Client: My target is a bacterial aminotransferase, and my binder is a nanobody. What is the site like?

The target sequence: MLAAPQELLFGKGSALINDKRARTAQTPGGTGALRVAADFLAKNTPVKRVWVSNPSWPNHKSVFNSAGLEVREYNYYDAANHSLDFDALLASLSEAHAGDVVLFHGCCHNPTGIDPTLEQWQTLAQLSVEKGWLPLFDFAYQGFARGLEEDAEGLRAFVALHKELIVASSYSKNFGLYNERVGACTLVAADAETVDCALAR

The starting nanobody: QVQLQESGGGLVQAGGSLRLSCTTSGFTFSIFMVSWFRQAPGEEREFVGFIYIPTGETRYADSVKGRFTISRDNAKNTFYLQMNSLKTEDTAVYYCAAREGILQPDYWGQGTQVTVSS

Here is the predicted structure of the unmutated complex.
Amino acid sequence: MLAAPQELLFGKGSALINDKRARTAQTPGGTGALRVAADFLAKNTPVKRVWVSNPSWPNHKSVFNSAGLEVREYNYYDAANHSLDFDALLASLSEAHAGDVVLFHGCCHNPTGIDPTLEQWQTLAQLSVEKGWLPLFDFAYQGFARGLEEDAEGLRAFVALHKELIVASSYSKNFGLYNERVGACTLVAADAETVDCALAR
Amino acid sequence: QVQLQESGGGLVQAGGSLRLSCTTSGFTFSIFMVSWFRQAPGEEREFVGFIYIPTGETRYADSVKGRFTISRDNAKNTFYLQMNSLKTEDTAVYYCAAREGILQPDYWGQGTQVTVSS
Repeated sequence: MLAAPQELLFGKGSALINDKRARTAQTPGGTGALRVAADFLAKNTPVKRVWVSNPSWPNHKSVFNSAGLEVREYNYYDAANHSLDFDALLASLSEAHAGDVVLFHGCCHNPTGIDPTLEQWQTLAQLSVEKGWLPLFDFAYQGFARGLEEDAEGLRAFVALHKELIVASSYSKNFGLYNERVGACTLVAADAETVDCALAR
Repeated sequence: QVQLQESGGGLVQAGGSLRLSCTTSGFTFSIFMVSWFRQAPGEEREFVGFIYIPTGETRYADSVKGRFTISRDNAKNTFYLQMNSLKTEDTAVYYCAAREGILQPDYWGQGTQVTVSS
């Protein structure tokens, strides 16, 4: 049942899936996945701080604050040029330290609609590993920008380098003539034994 | 078998210093992070600080920042908490904890008592 969400995220035949580095829990919608992730982080990890983009979806702050996590903002949008201000993004994230969560919009950044390029995603993935961040991908809109595979390029750049990350996503289930959106919270770790230890909590 | 053992606790006068040790053994995977916590009688366990092993970066609770320092020995199996300018409110049982990833559970030591007298 839950393998299809992982194939959407990581691609069919992904080594991450084949090595069983990921575990997925079904949630009530994509917002439910964020709440599950926030509660898990607050109760079961040393995480105290989450970085969200400025601007961001308004509920990001409330979800994490309600779990007892501190929310900080990183710069994202250049309003004058209607573009991603990548230099300002990197400068503000220089304050994020090991053990901080950094939330990324997997695609279709809410509210700006402006996503990093693949090169920018690759730069962020390398920096994130160096700095010891825990990436949290909010991936509610896969397939809405360029297509299912293309929209996952940023996440997959992180997966190629990262041992641990969390994805809050949503997907459609087709039950004959009915479509239903369900959420998913996916935890990724270095190997199957490590993921199983995380889930035992 | 994973084991963490704290040592170096004791009685010290306010303004003094102590160095606690946390000796680690038995981990199957690389240690990602070593943290120090403390707990005073009747109070909840309080975060003190951690060291992020891949880079050596440290972070501290505001209550101890500037006074406490976390370090690792060259053999890489012992971690230290250097506590300077001790205050009576630093009196607590101090615990070290280690985890193999942010999403992994902590392994805990038994704790060592630190008592700061006025």

Consultant: The site combines loops, helices and strands, with both hydrophobic and charged side chains. All binding effects discussed here, like the structures behind them, are computed predictions, not laboratory measurements. Each variant is compared with the template, the best design so far. Residues are numbered sequentially along each chain, not by an antibody scheme.

Client: What does Y52R do in CDR2?

Consultant: It gives a predicted loss. The binder's Tyr52 rests against the target's Ala98, Lys131 and Gly132, whereas the arginine variant has no reliable placement. A flexible, charged chain probably replaces that flat ring poorly.

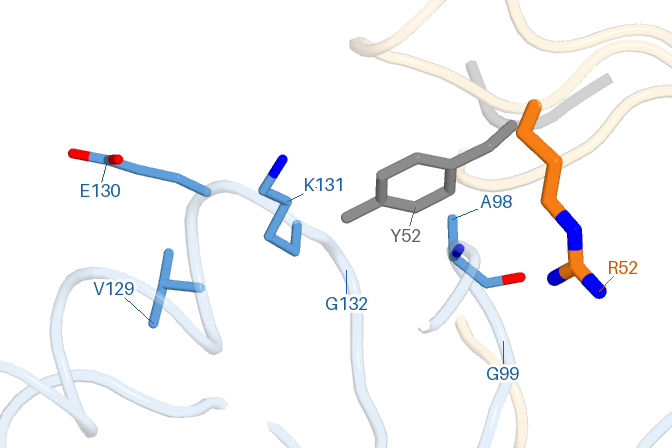
Y52R beside target Ala98, Lys131 and Gly132, with the old side chain gray, the new one orange and target residues blue. Throughout, dashed lines are the polar contacts of just the one model drawn; the text follows the consensus of the predictions, so the two can differ.

Client: And E57H, in the same loop?

Consultant: Predicted binding is weaker. Glu57 touches the target's His97 and hydrogen-bonds to it. The histidine variant's pose is uncertain, but a carboxylate may simply be the better partner for that ring.

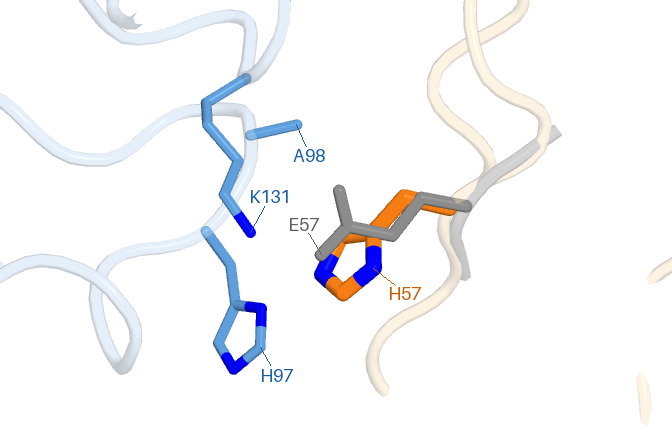
E57H laid onto the template's pose, near target His97, Ala98 and Lys131.

Client: How about L103F in CDR3?

Consultant: That makes a poorer predicted binder. Leu103 nestles against the target's Leu134, Glu164 and Ile166, and its backbone hydrogen-bonds to Glu164. No dependable pose emerges with phenylalanine. Both residues are hydrophobic, so size or shape is the likely problem.

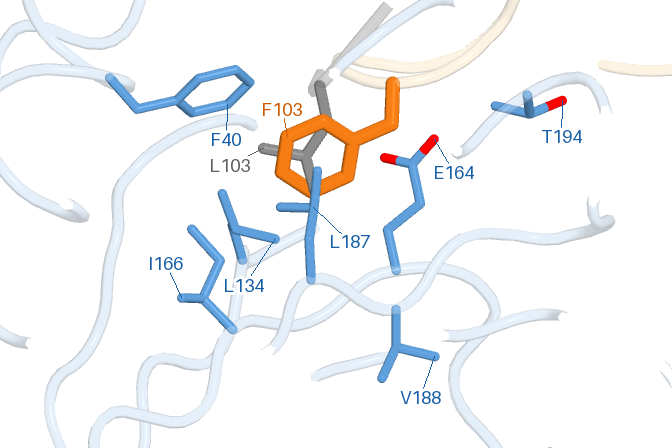
L103F among target Phe40, Leu134, Glu164 and Ile166.

Client: What happens with F32Y in CDR1?

Consultant: There is a predicted gain, and this variant becomes the template. Phe32 has no consistent contact, while Tyr32 lies against the target's Gly132 and hydrogen-bonds to the backbones of Gly99 and Gly132. Glycine leaves the backbone accessible, which plausibly suits the added hydroxyl. The binder's Arg59 also picks up contact with target His97.

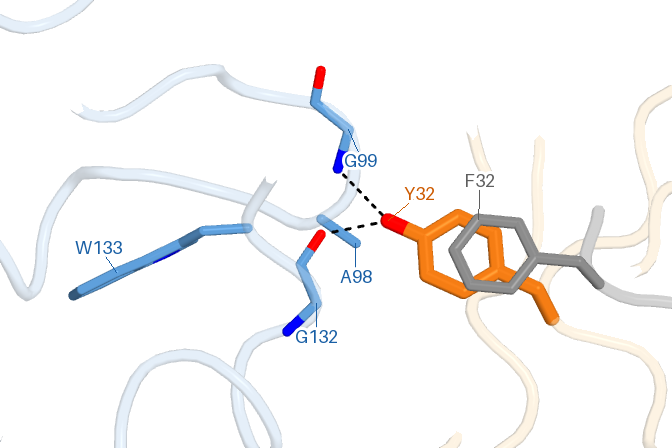
F32Y with target Ala98, Gly99, Gly132 and Trp133.

Client: How does P105V fare in CDR3?

Consultant: Predicted binding is much weaker. Pro105 sits against the target's Cys197, and the valine variant cannot be placed with confidence. Proline restricts the backbone, so it may also hold CDR3 in shape.

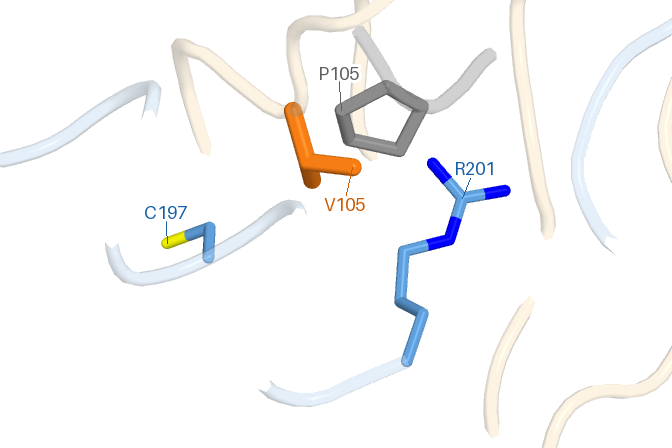
P105V near target Cys197 and Arg201.

Client: What about M33F in CDR1?

Consultant: It brings a predicted loss. Met33 only grazes the target's Ala98 and Gly99, and phenylalanine leaves the pose unresolved. Such light contacts explain little, though a rigid ring might crowd its neighbours.

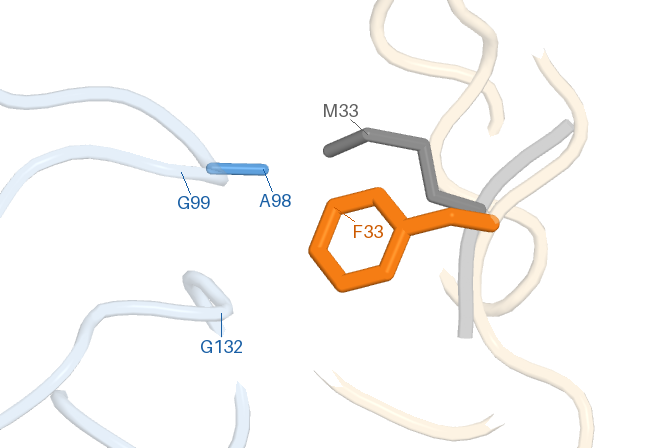
M33F beside target Ala98, Gly99 and Gly132.

Client: And L103Y, back in CDR3?

Consultant: This is a far poorer predicted binder. Leucine's fit against target Leu134 and Ile166 gives way to an uncertain pose. Tyrosine adds both bulk and a polar hydroxyl, which this hydrophobic patch probably accommodates badly.

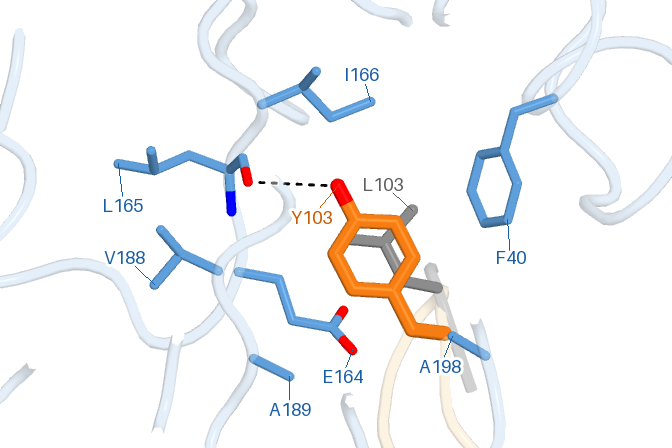
L103Y among target Phe40, Glu164 and Ile166.

Client: What does L103E do there?

Consultant: It causes a large predicted loss, again without a trustworthy pose. In leucine's place, glutamate would bury a charge against hydrophobic residues and near the target's acidic Glu164, both likely to be costly.

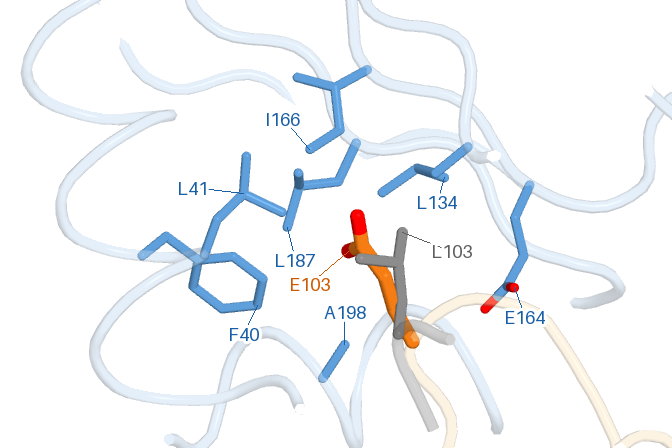
L103E laid onto the template's pose, with target Leu134, Glu164, Ile166 and Leu187.

Client: How about T28K in CDR1?

Consultant: Predicted binding is stronger, so Lys28 joins Tyr32 in the template. Thr28 makes no lasting contact, but the longer, positive lysine forms salt bridges with the target's Asp191 and Glu193, which likely explains the gain. The binder's Phe29 also gains contact with target Ala190 and Thr194, and its Gln104 hydrogen-bonds to the Thr194 backbone.

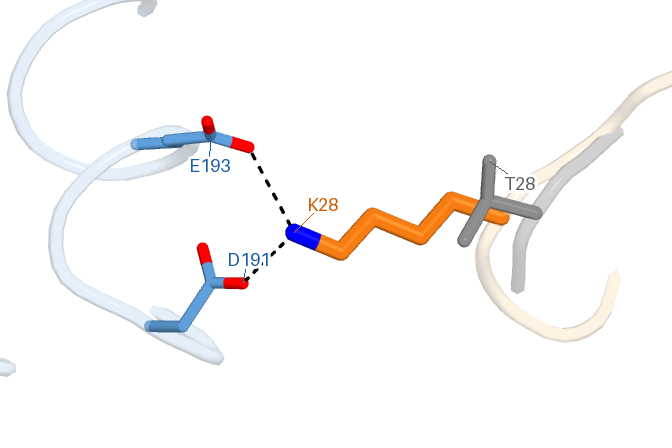
T28K with target Asp191 and Glu193.

Client: What if Y32F restores the original phenylalanine?

Consultant: The result is a predicted loss, so Tyr32 stays. Phenylalanine still touches target Gly132 but cannot make the hydrogen bonds to the Gly99 and Gly132 backbones, and the binder's Met33 loses contact with target Ala98. This points to the hydroxyl as the useful part.

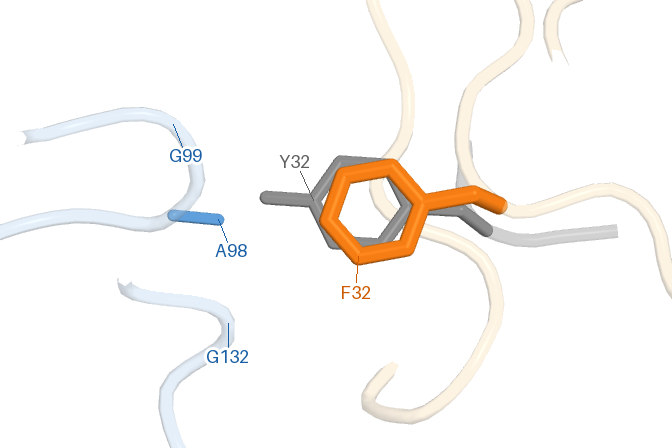
Y32F beside target Ala98, Gly99 and Gly132.

Client: What comes of P54K in CDR2?

Consultant: It makes a better predicted binder and is carried forward. Pro54 has no steady partner, whereas Lys54 lies against the target's Val129 and Glu130. The binder's Glu57 also gains a hydrogen bond to the backbone of target Ala98. A positive charge may suit Glu130, but no salt bridge appears, so added reach or a freer backbone could matter as much.

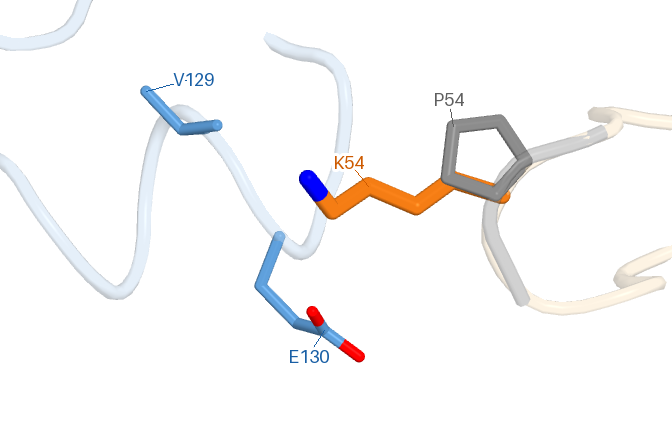
P54K near target Val129 and Glu130.

Client: And F29Y/M33S, together in CDR1?

Consultant: The pair gives a predicted gain, and both enter the template. Tyr29 keeps phenylalanine's contacts with the target's Ala190, Asp191 and Thr194 and adds a hydrogen bond to Asp191. The smaller Ser33 gives up methionine's contact with target Ala98.

Elsewhere, the binder's Phe50 now meets Ala98, its Arg59 leaves target His97 to hydrogen-bond with the Ala98 backbone, and its Leu103 reaches target Leu187. The new hydroxyl, the freed space or both could be responsible, since neither mutation appears alone.

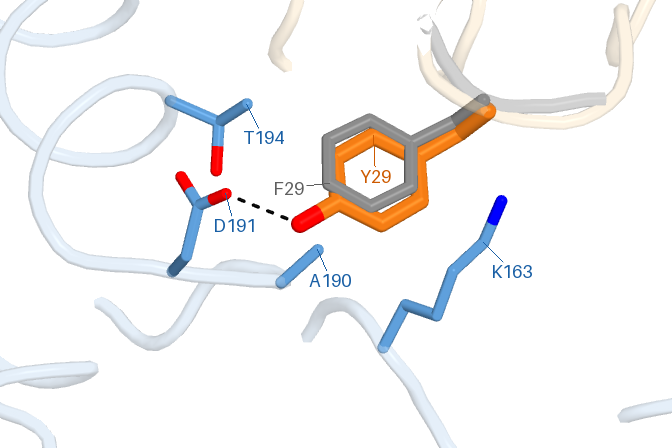
F29Y with target Lys163, Ala190, Asp191 and Thr194.

Client: What does the charge reversal R99D do in CDR3?

Consultant: Predicted binding is far weaker. The binder's Arg99 leans on the target's Pro46, while aspartate has no stable contact, and binder Pro105 loses target Cys197. Arg99 lies near the target's Arg201, so an acid might look attractive, but arginine's reach seems to matter more than that repulsion.

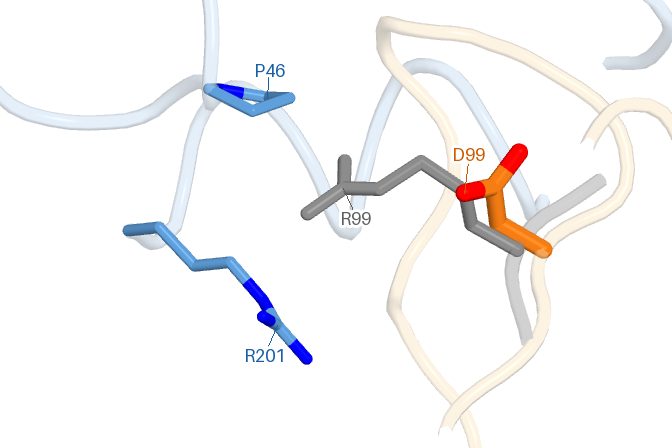
R99D near target Pro46 and Arg201.

Client: How does Y52G fare in CDR2?

Consultant: It produces a large predicted loss. In this template, Tyr52 contacts the target's Ala98, Glu130, Lys131 and Gly132 and hydrogen-bonds to the backbones of Val129, Glu130 and Gly132. Glycine, lacking a side chain, keeps none of this, which is the probable cause. The binder's Thr55 also shifts from target Glu130 to Lys131, and its Leu103 loses a backbone hydrogen bond to target Arg201.

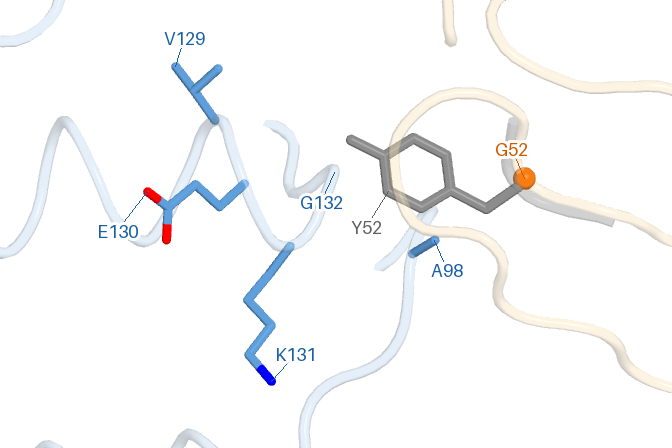
Y52G with target Ala98, Val129, Glu130, Lys131 and Gly132.

Client: What about L103H in CDR3?

Consultant: That is a much poorer predicted binder. Leucine here fits against target Leu134, Glu164, Ile166 and Leu187, while the histidine variant finds no convincing pose. A polar ring apparently matches this largely aliphatic surface badly.

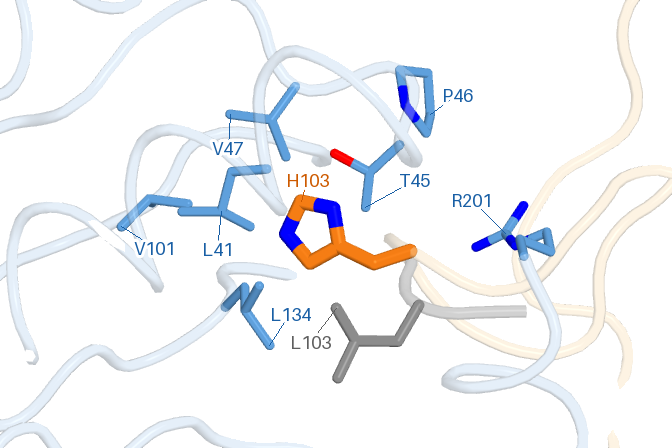
L103H laid onto the template's pose, near target Leu41, Val47, Leu134 and Arg201.

Client: And Y29E/R59G, across CDR1 and CDR2?

Consultant: Predicted binding is much weaker, and the pose shifts. Neither new residue holds a contact, so Tyr29's interactions around target Asp191 and Arg59's bond to the target's Ala98 backbone vanish. The binder's Lys28 loses its salt bridges, and its Tyr32 trades the hydrogen bond to target Gly99 for packing against Ala98 and Gly99. Binder Phe47 newly touches target Asn44. Repulsion between Glu29 and the acidic patch is plausible, but the two mutations' effects cannot be separated.

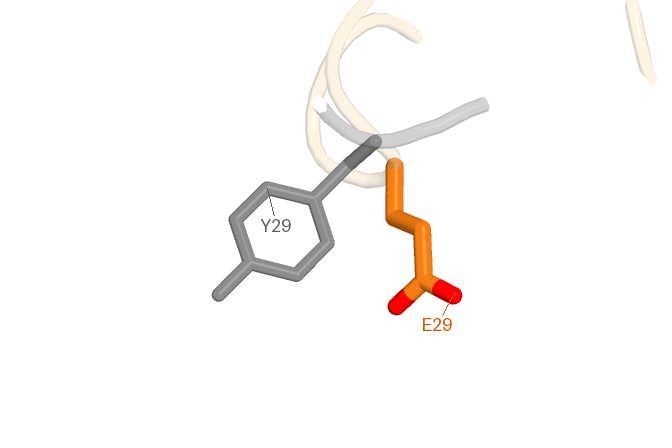
Y29E with the old binder laid onto the new pose, and no target residue close enough to draw.

Client: What happens with I102K in CDR3?

Consultant: There is a large predicted loss. Ile102 sits against the target's Gly99 and Leu134. Lysine keeps Leu134 and the backbone hydrogen bond to target Glu164, but exchanges Gly99 for Trp133, touching it and bonding to its backbone. Binder Thr55 also loses target Glu130. These contacts hardly explain so large a drop; the cost of partly burying a charge may.

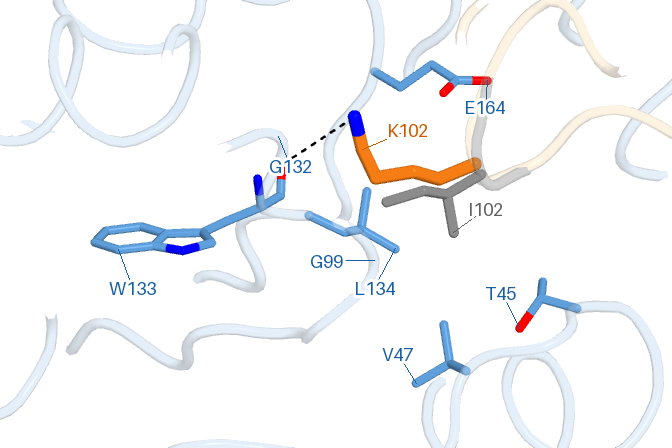
I102K among target Gly99, Trp133, Leu134 and Glu164.

Client: Which design is best overall?

Consultant: The one carrying T28K/F29Y/F32Y/M33S/P54K. It is a far better predicted binder than the start, with a confidently modelled interface.

Its sequence: QVQLQESGGGLVQAGGSLRLSCTTSGFKYSIYSVSWFRQAPGEEREFVGFIYIKTGETRYADSVKGRFTISRDNAKNTFYLQMNSLKTEDTAVYYCAAREGILQPDYWGQGTQVTVSS

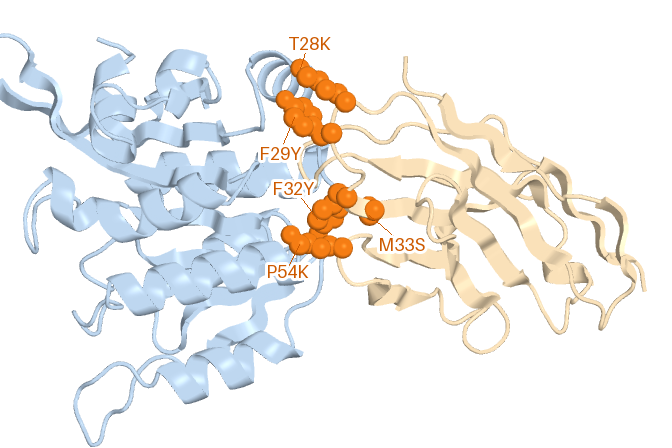
The whole final complex, with the target pale blue, the binder pale orange and side chains that differ from the start as orange spheres.

Client: So what does this target want from a binder?

Consultant: In CDR3, the predictions favor aliphatic side chains at Ile102 and Leu103, covering the hydrophobic patch around target Leu134 while their backbones bond to Glu164. They also favor the binder's long Arg99 against target Pro46 and its rigid Pro105 against target Cys197.

In the other loops, they favor tyrosines at binder positions 32 and 52 to hydrogen-bond with the target's backbone, Glu57 facing target His97, and lysines at 28 and 54 beside the acidic Asp191, Glu193 and Glu130 of the target. Binder Tyr29 and a small Ser33 are supported only as a pair.

They argue against rings or an acid at binder position 103, lysine at 102, aspartate at 99, phenylalanine at 32 or 33, and Y29E/R59G together. Arginine or glycine at 52, histidine at 57 and valine at 105 also weaken predicted binding.